# An antibody Fv against a YdhG-like domain

The antibody covers a mixed surface on a YdhG-like domain-containing protein from Pseudoxanthomonas. A helix, several strands and neighbouring loops present charged, polar and hydrophobic side chains close together. All structures and outcomes here are predictions, and none rests on a binding measurement.

Target sequence: MVARGASAAGSGDDVAAFMANCTHPLLAVIEALRVQLKALDPTVGEAIKWNAPSFHTREHFATLHLRDPSVVQLILHRGAKARADALHVDDPESLLTWLGPERATLKFVTLAELQARQLALNAVLRQWIAQV

Starting antibody: VH: EVKLHQSGAELVNPGASVKISCKAPGYTFFYNLAEWVKQRPGHGLEWIGEININVGIANYNEKFKDKATFTADTSSNTAYMQLSSLTSDDSAVYYCAKDSFMYWGQGTTVTVSS VL: DIELTQSPSSMYASLGERVTITCKASQDVDKRLNWFQQKPGKSPKTLIYHADKLKDGVPSRFSGSGSGQDYSLIISSLEFEDMGIYYCLQDLEEPLTFGGGTKLELK

Predicted structure:
């Protein structure tokens, strides 16, 4: 069986294939997070980037990092190019851990944890998307 | 200990192609990515890219996107890398690794003759 | 791309000595930093993953530490078999990148 690069088929097919074969122990958390991100705004799409589900509008802004089986990690970023405009995010509940001025991460271990922070997370993500 | 088995050394002419295999015995991986790494004398380790063996989705270092093509055979848990349009710069040892680099293959030496 | 700068590029050390090798990342890699050992003519072997976790079967004299941009590999008491080249790797963001290596030689 030979596969060449990414298929010309839609990104949804690749994500579905990834999820069908995903054996991450925290799959329920992954699925819930994907649903929340896709519902965030009508312009949000999903594709496989960096060998994980990644979410985009004009640019990719959030990518799952799933190499650690003990946690579901989401990396927030502003795509591949450095931006000239500064990123400003009001995060009164301190959900974000900052890795740099345009890079932040969130980690979830349980579904209850994700659900409890849903509104605050949406508020942060909407600000992020507006500045991508 | 899990060990990855790579295909044997290759001596090839410039302009040719070569295909290297990487097989893991058994099933041990929760995130089934095969990683490919190049090592030349006097150069360190370079990440070429990776392929998800279960879904066949490849992700390339841009430096190598026109040189390497990844494929996989899910049923045999085997990853392949094809190197095309070979030049002397492609003479190197090529490694595969899996499970976030927890397991490495023994390496495949590719020598491009003149 | 995230650059990894290893220090020193090479060093000599005596048996029993404590050895520290550093890896500095150009950006915060959130402890997604791995250490490998490569002996002459051999493939790399994983020593440390996620900055500070020892791979099963690796001698306990090896340890890792660090966070953010600054990471270290430590050999508490150098043994003859520890000669080789040590590399760091970040796997937080693609492209995955290796440090330039640190060659460790016995006096």
């Amino acid at each position: 069986m030979v596969a060449r690069g990414a298929s010309a088929a839609g990104s949804g097919d690749d994500v579905a294939a990834f999820m069908a074969n995903c054996t991450h122990p925290l799959l329920a958390v992954i699925e819930a997070l994907r649903v929340q991100l896709k519902a965030l705004d009508p312009t949000v799409g999903e594709a496989i980037k960096w060998n994980a589900p990644s979410f985009h509008t004009r640019e990719h802004f959030a990518t799952l990092h799933l190499r650690d089986p003990s946690v579901v990690q989401l990396i927030l970023h502003r795509g591949a190019k450095a931006r000239a405009d500064a990123l400003h995010v009001d995060d009164p509940e301190s959900l974000l851990t900052w890795l740099g001025p345009e890079r932040a991460t969130l980690k979830f271990v349980t579904l209850a944890e994700l659900q409890a922070r849903q509104l605050a997370l949406n508020a942060v993500l909407r600000q992020w998307i507006a500045q991508v | 200990e899990v060990k990855l088995h790579q295909s044997g050394a290759e001596l090839v002419n410039p302009g040719a192609s070569v295909k290297i295999s990487c097989k893991a015995p058994g099933y041990t991986f929760f995130y089934n990515l095969a990683e490919w790494v190049k090592q030349r004398p006097g150069h360190g380790l370079e990440w070429i890219g990776e392929i998800n063996i279960n879904v066949g989705i490849a992700n390339y270092n841009e430096k190598f996107k026109d040189k390497a093509t990844f494929t996989a055979d899910t049923s045999s848990n085997t990853a392949y890398m094809q190197l095309s349009s070979l030049t002397s710069d492609d003479s190197a040892v090529y490694y595969c690794a899996k499970d976030s680099f927890m397991y490495w293959g023994q390496g495949t030496t590719v020598t491009v003759s003149s | 791309d995230i650059e990894l700068t290893q220090s020193p590029s090479s060093m000599y050390a005596s048996l029993g000595e404590r050895v520290t090798i550093t890896c500095k990342a150009s950006q915060d890699v959130d402890k997604r930093l791995n250490w490998f050992q490569q002996k002459p003519g051999k493939s790399p072997k994983t020593l440390i993953y996620h900055a500070d976790k020892l791979k099963d079967g690796v001698p306990s004299r090896f340890s890792g530490s660090g966070s953010g941009q600054d990471y270290s590999l430590i050999i508490s008491s150098l043994e003859f078999e520890d000669m080789g080249i040590y590399y760091c790797l970040q796997d937080l963001e693609e492209p995955l990148t290796f440090g330039g290596g640190t060659k460790l030689e016995l006096k």

Numbering is sequential along each chain, rather than following an antibody convention.

## 1. Heavy-chain E50->Q, N52->M and I57->L

The predicted outcome of E50->Q, N52->M and I57->L, all in CDR-H2, is a large loss of binding. Originally, E50 hydrogen-bonds to target N51 and forms a salt bridge with target R67, I57 rests against target D14 and I48, and N52 makes little contact. The variant has no reliable placement. Losing the charge opposite R67 is a plausible cause, but the edits cannot be separated.

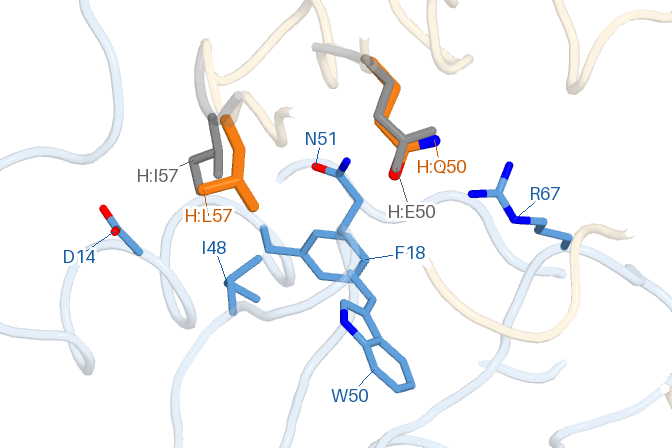
Heavy-chain E50->Q and I57->L are overlaid on the earlier pose near target D14, I48, N51 and R67, with old side chains gray, new ones orange and target residues blue. Each close-up shows one of several predicted models, with close polar atoms joined by dashes; the discussion ignores those that don't recur across predictions.

## 2. Light-chain E93->G

With E93->G in CDR-L3, predicted binding is stronger than for the starting design. Glycine gives up a salt bridge to target R103 and makes no lasting contact. Light-chain R32 also loses its bonds to target D68 and Q73, along with an unfavorable approach to target K107. That relief, or a more flexible loop, may outweigh the lost bonds. The edit is kept.

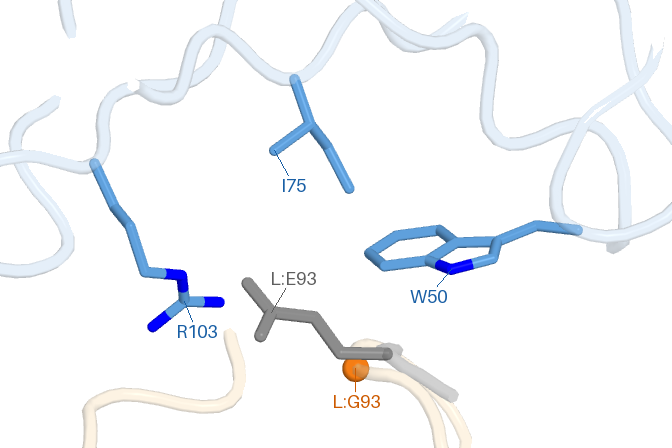
Light-chain E93->G is shown with target W50, I75 and R103.

## 3. Light-chain E94->Q

E94->Q, in CDR-L3, yields a binder predicted to grip far less firmly than the best design so far. The glutamate lies against target W50 and now pairs with target R67. Glutamine has a similar shape but no charge, and no convincing complex emerges, suggesting that this version of the antibody relies on the salt bridge.

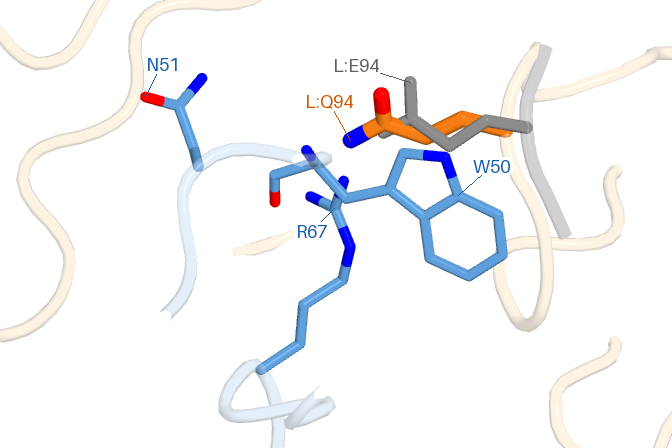
Light-chain E94->Q is overlaid on the earlier pose beside target W50, N51 and R67.

## 4. Heavy-chain F30->L

For F30->L in CDR-H1, the prediction is that binding deteriorates sharply. Phenylalanine lies against target T23's neighbours H24 and P25, and against P69. Leucine keeps the backbone hydrogen bond to T23 and touches T23 and P69, but leaves H24 and P25. Heavy-chain Y31 also loses its bond to the target N51 backbone. A flat ring probably covers these histidine and proline rings better than a branched chain.

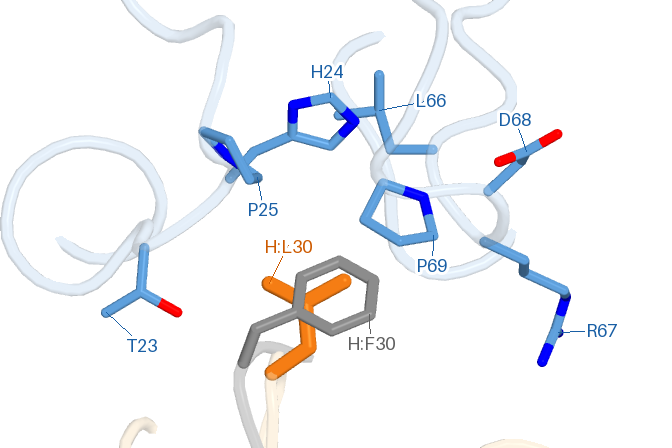
Heavy-chain F30->L is shown with target T23, H24, P25 and P69.

## 5. Light-chain R32->Y

Predicted binding with R32->Y in CDR-L1 improves. Arginine at this point contacts only target H65. Tyrosine covers H65, D68 and Q73 and hydrogen-bonds to Q73, while light-chain H50 loses touch with D68. A neutral ring with a polar tip seems to suit a patch bordered by both charges. The edit is carried forward.

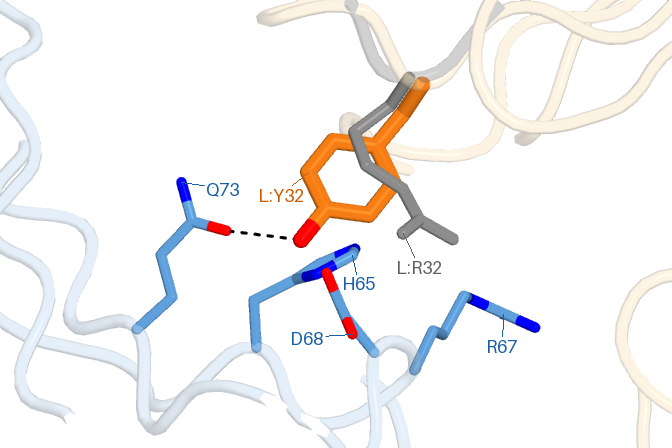
Light-chain R32->Y is shown with target H65, D68 and Q73.

## 6. Heavy-chain F30->Y and N54->D, light-chain E94->Q

The computed outcome of heavy-chain F30->Y and N54->D with light-chain E94->Q is a gain in binding. Y30 retains the packing on target H24, P25 and P69, trading contact with T23 for hydrogen bonds to the backbone of L66 and R67. D54, in CDR-H2, touches target N21 as asparagine did. Q94 stays on target W50 and replaces the R67 salt bridge with a bond to the W50 backbone.

All three edits are kept, and none can take sole credit. E94->Q is very costly alone in step 3, so its effect appears to depend on the surrounding sequence.

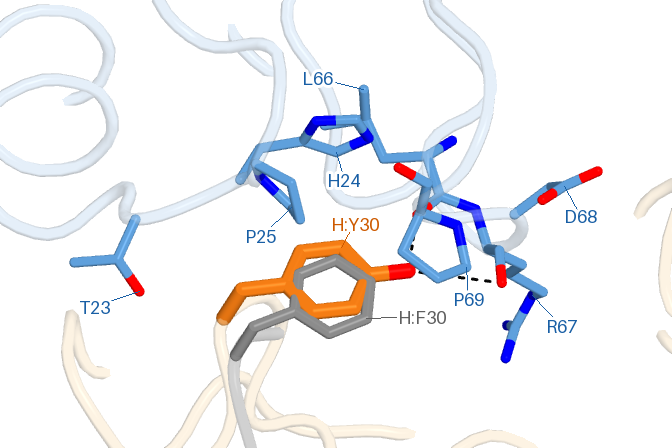
Heavy-chain F30->Y is shown with target H24, P25, L66, R67 and P69.

## 7. Heavy-chain Y30->R and E50->Y, light-chain D30->Y

With heavy-chain Y30->R and E50->Y and light-chain D30->Y in place, predicted binding is far weaker than for the best design so far. The edits remove the ring on the target's loops, the acid paired with target R67, and a CDR-L1 acid that bonds to target Q73 and K107. No dependable pose remains, and any of these losses could be responsible.

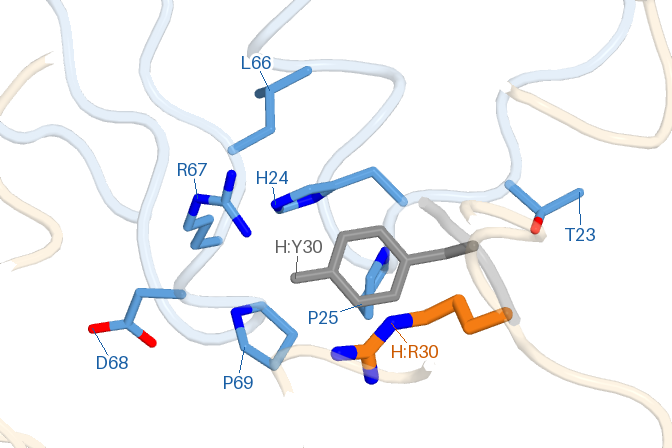
Heavy-chain Y30->R is overlaid on the earlier pose near target H24, P25, R67 and P69.

## 8. Light-chain Y32->R

Y32->R yields a binder expected to hold the target much less firmly. Without tyrosine's fit against target H65, D68 and Q73, the complex cannot be placed with confidence. Earlier designs do dock with arginine here, so the step 6 edits may have increased reliance on the ring.

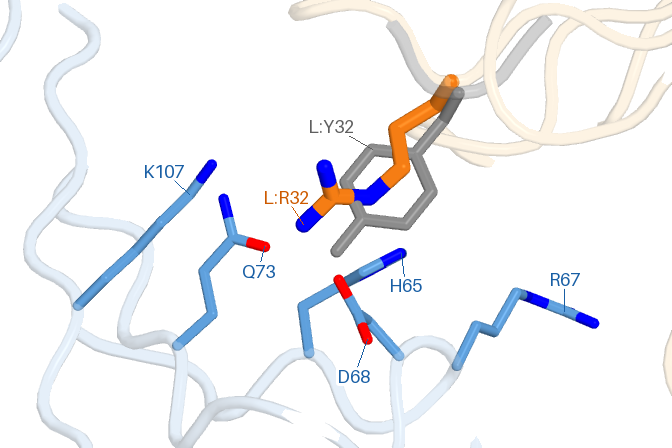
Light-chain Y32->R is overlaid on the earlier pose near target H65, D68, Q73 and K107.

## 9. Light-chain D28->N

For D28->N in CDR-L1, predicted binding holds steady. Both side chains rest on target L99, a contact that should need no charge. The best design so far keeps D28.

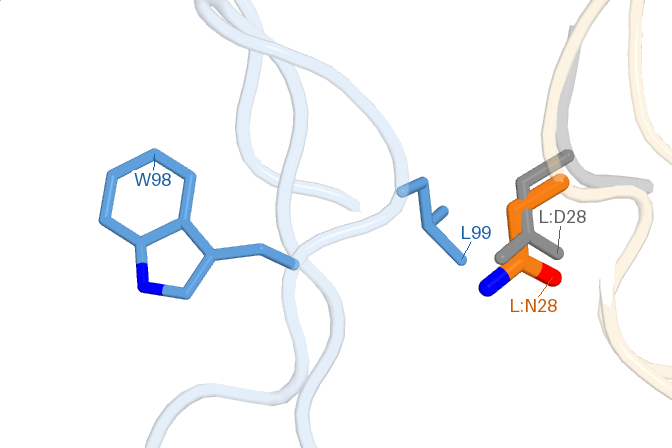
Light-chain D28->N is shown with target W98 and L99.

## 10. Heavy-chain A58->L

Modelled binding with A58->L in CDR-H2 holds. Either residue only grazes target N51, so the extra bulk probably has little to engage. Elsewhere, light-chain D28 and L92 gain contacts with target R103 and I75, while heavy-chain E50 loses packing on N51. The edit is not adopted.

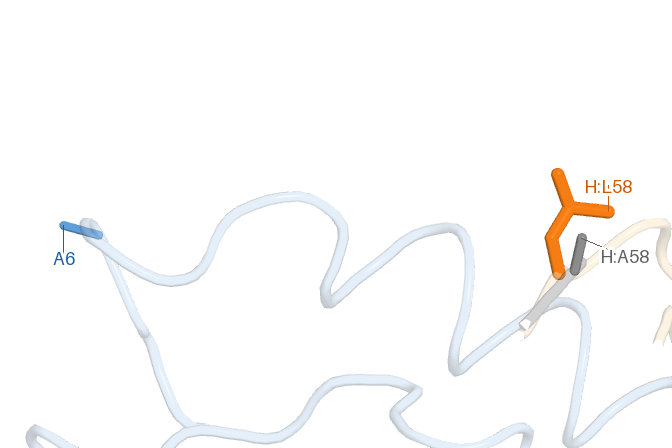
Heavy-chain A58->L is shown with target A6.

## 11. Light-chain L92->Y

The predicted outcome of L92->Y in CDR-L3 is a severe loss of binding. Leucine sits against target H65, whereas the tyrosine variant finds no trustworthy pose. The larger ring may crowd a spot already shared with light-chain Y32.

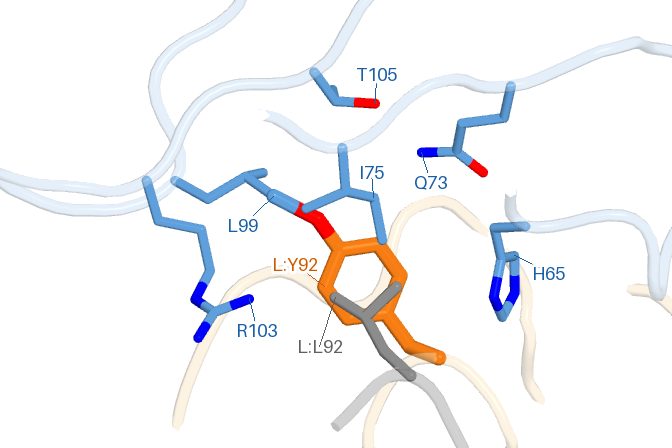
Light-chain L92->Y is shown with target H65, Q73, I75 and L99.

## 12. Heavy-chain D54->L

With D54->L in place, computed binding is much weaker than for the best design so far. Leucine still touches target N21, but heavy-chain Y30 loses its bond to the target R67 backbone and heavy-chain E50 its packing on N51. Light-chain H50 gains a bond to target D68. The local contact does not explain the loss, though a small polar residue may better support the loop's shape.

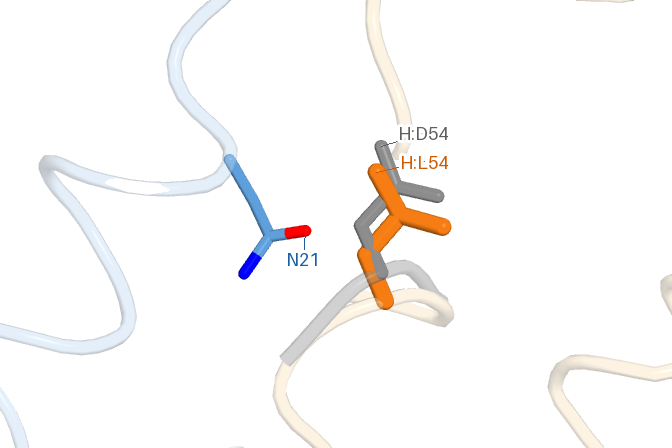
Heavy-chain D54->L is shown with target N21.

## 13. Light-chain Y32->N

Y32->N yields a binder predicted to grip less firmly. Asparagine hardly reaches target H65 and Q73, which tyrosine covers. Light-chain H50 and L92 pick up packing, but heavy-chain Y30 and light-chain D91 lose bonds to the target backbone at L66 and R67, respectively. Polarity without reach appears insufficient here.

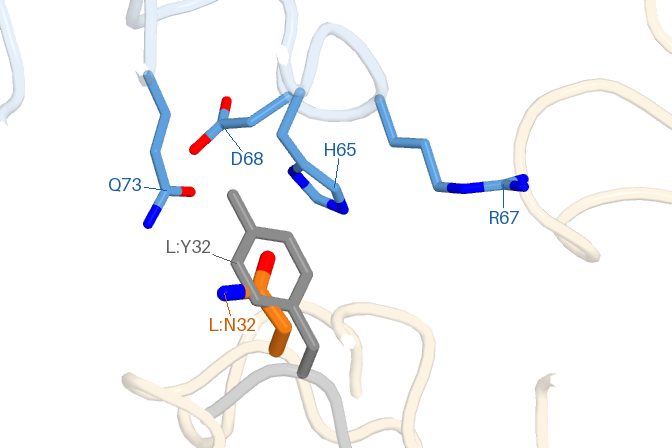
Light-chain Y32->N is shown with target H65, D68 and Q73.

## 14. Heavy-chain Y30->L, I57->Y and A58->N

For Y30->L, I57->Y and A58->N together, predicted binding deteriorates greatly. Y57 keeps isoleucine's packing and adds a hydrogen bond to target D14, while N58 stays peripheral. L30 bonds to target T23 but gives up P25 and the bonds to the L66 and R67 backbone. Heavy-chain Y31 again loses its bond to target N51. The echo of step 4 makes leucine the suspect, without isolating it.

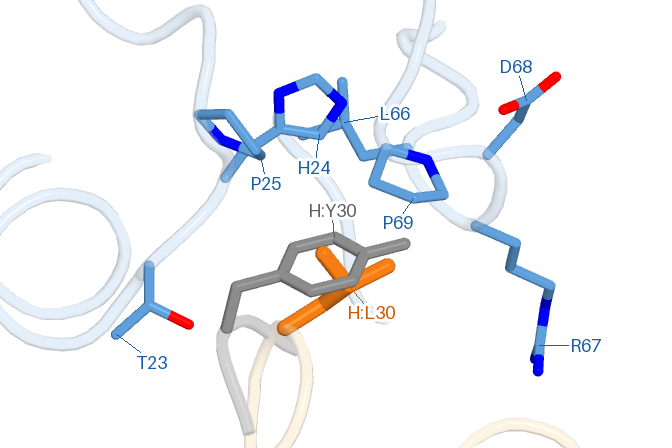
Heavy-chain Y30->L is shown with target T23, H24, P25, R67 and P69.

## 15. Light-chain D91->N

Predicted binding with D91->N in CDR-L3 worsens drastically. Aspartate packs on target R67 while its backbone hydrogen-bonds to H65 and R67. Asparagine makes no stable contact, and the antibody shifts, losing contacts at target N21, N51 and R103. The negative charge may help hold this loop beside the arginine.

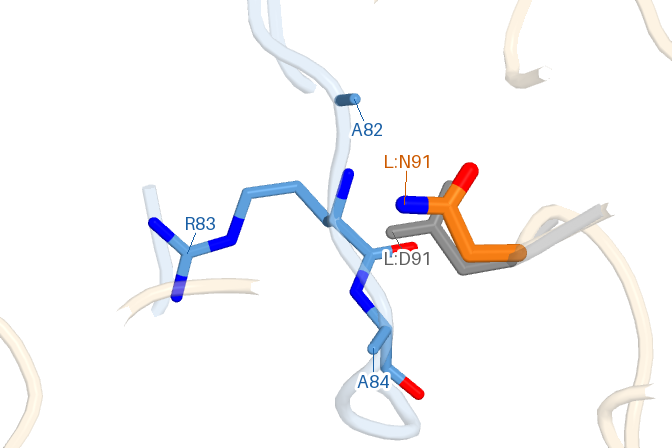
Light-chain D91->N is shown near target A82, R83 and A84, with the old binder laid onto the new pose.

## 16. Heavy-chain Y30->W

The predicted outcome of Y30->W is no real change in binding. Tryptophan loses the bonds to the target L66 and R67 backbone but packs across T23, H24, L66, R67 and P69, and its backbone bonds to T23. Other heavy-chain residues gain contacts with target R4 and A6. Broad aromatic coverage may compensate for the lost bonds. Tyrosine is retained.

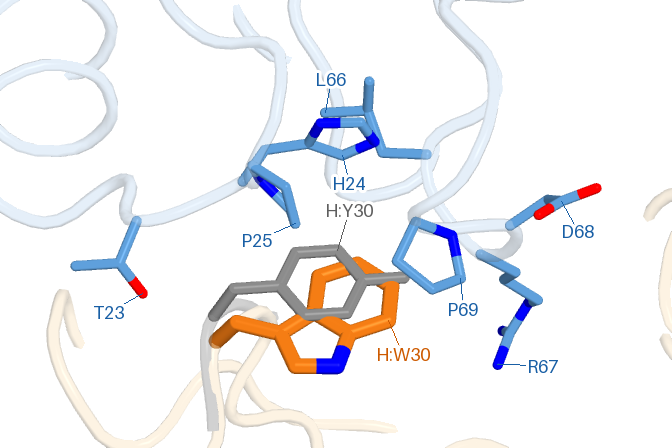
Heavy-chain Y30->W is shown with target T23, H24, L66, R67 and P69.

## The resulting design

The best design overall comes from step 6. It carries heavy-chain F30->Y and N54->D and light-chain R32->Y, E93->G and E94->Q. Its interface is modelled with confidence, and its predicted binding is far better than the starting antibody's.

Final sequence: VH: EVKLHQSGAELVNPGASVKISCKAPGYTFYYNLAEWVKQRPGHGLEWIGEINIDVGIANYNEKFKDKATFTADTSSNTAYMQLSSLTSDDSAVYYCAKDSFMYWGQGTTVTVSS VL: DIELTQSPSSMYASLGERVTITCKASQDVDKYLNWFQQKPGKSPKTLIYHADKLKDGVPSRFSGSGSGQDYSLIISSLEFEDMGIYYCLQDLGQPLTFGGGTKLELK

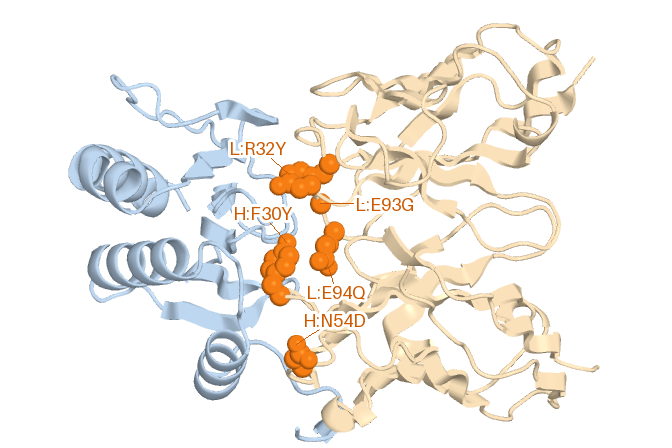
The whole final complex is shown with the target pale blue, the binder pale orange and side chains that differ from the start as orange spheres.

## What this target wants

The predictions favor aromatic rings on both sides of the target's H65–P69 loop: tyrosine or tryptophan at heavy-chain 30, and tyrosine at light-chain 32. They also favor keeping light-chain D91 beside target R67. Heavy-chain E35 and E50 pair with that arginine, and light-chain D30 with target K107, although none of these is tested alone.

Light-chain 92 is predicted to prefer leucine to tyrosine, light-chain 93 glycine to glutamate, and heavy-chain 54 a small polar residue to leucine. Glutamine at light-chain 94 is favored only alongside the other retained edits. Light-chain 28 and heavy-chain 58 tolerate the substitutions tried.

The predictions argue against leucine at heavy-chain 30, arginine or asparagine at light-chain 32, and neutralizing light-chain 91. They also caution against judging an edit by one bond, since a salt bridge can be lost while the modelled complex improves.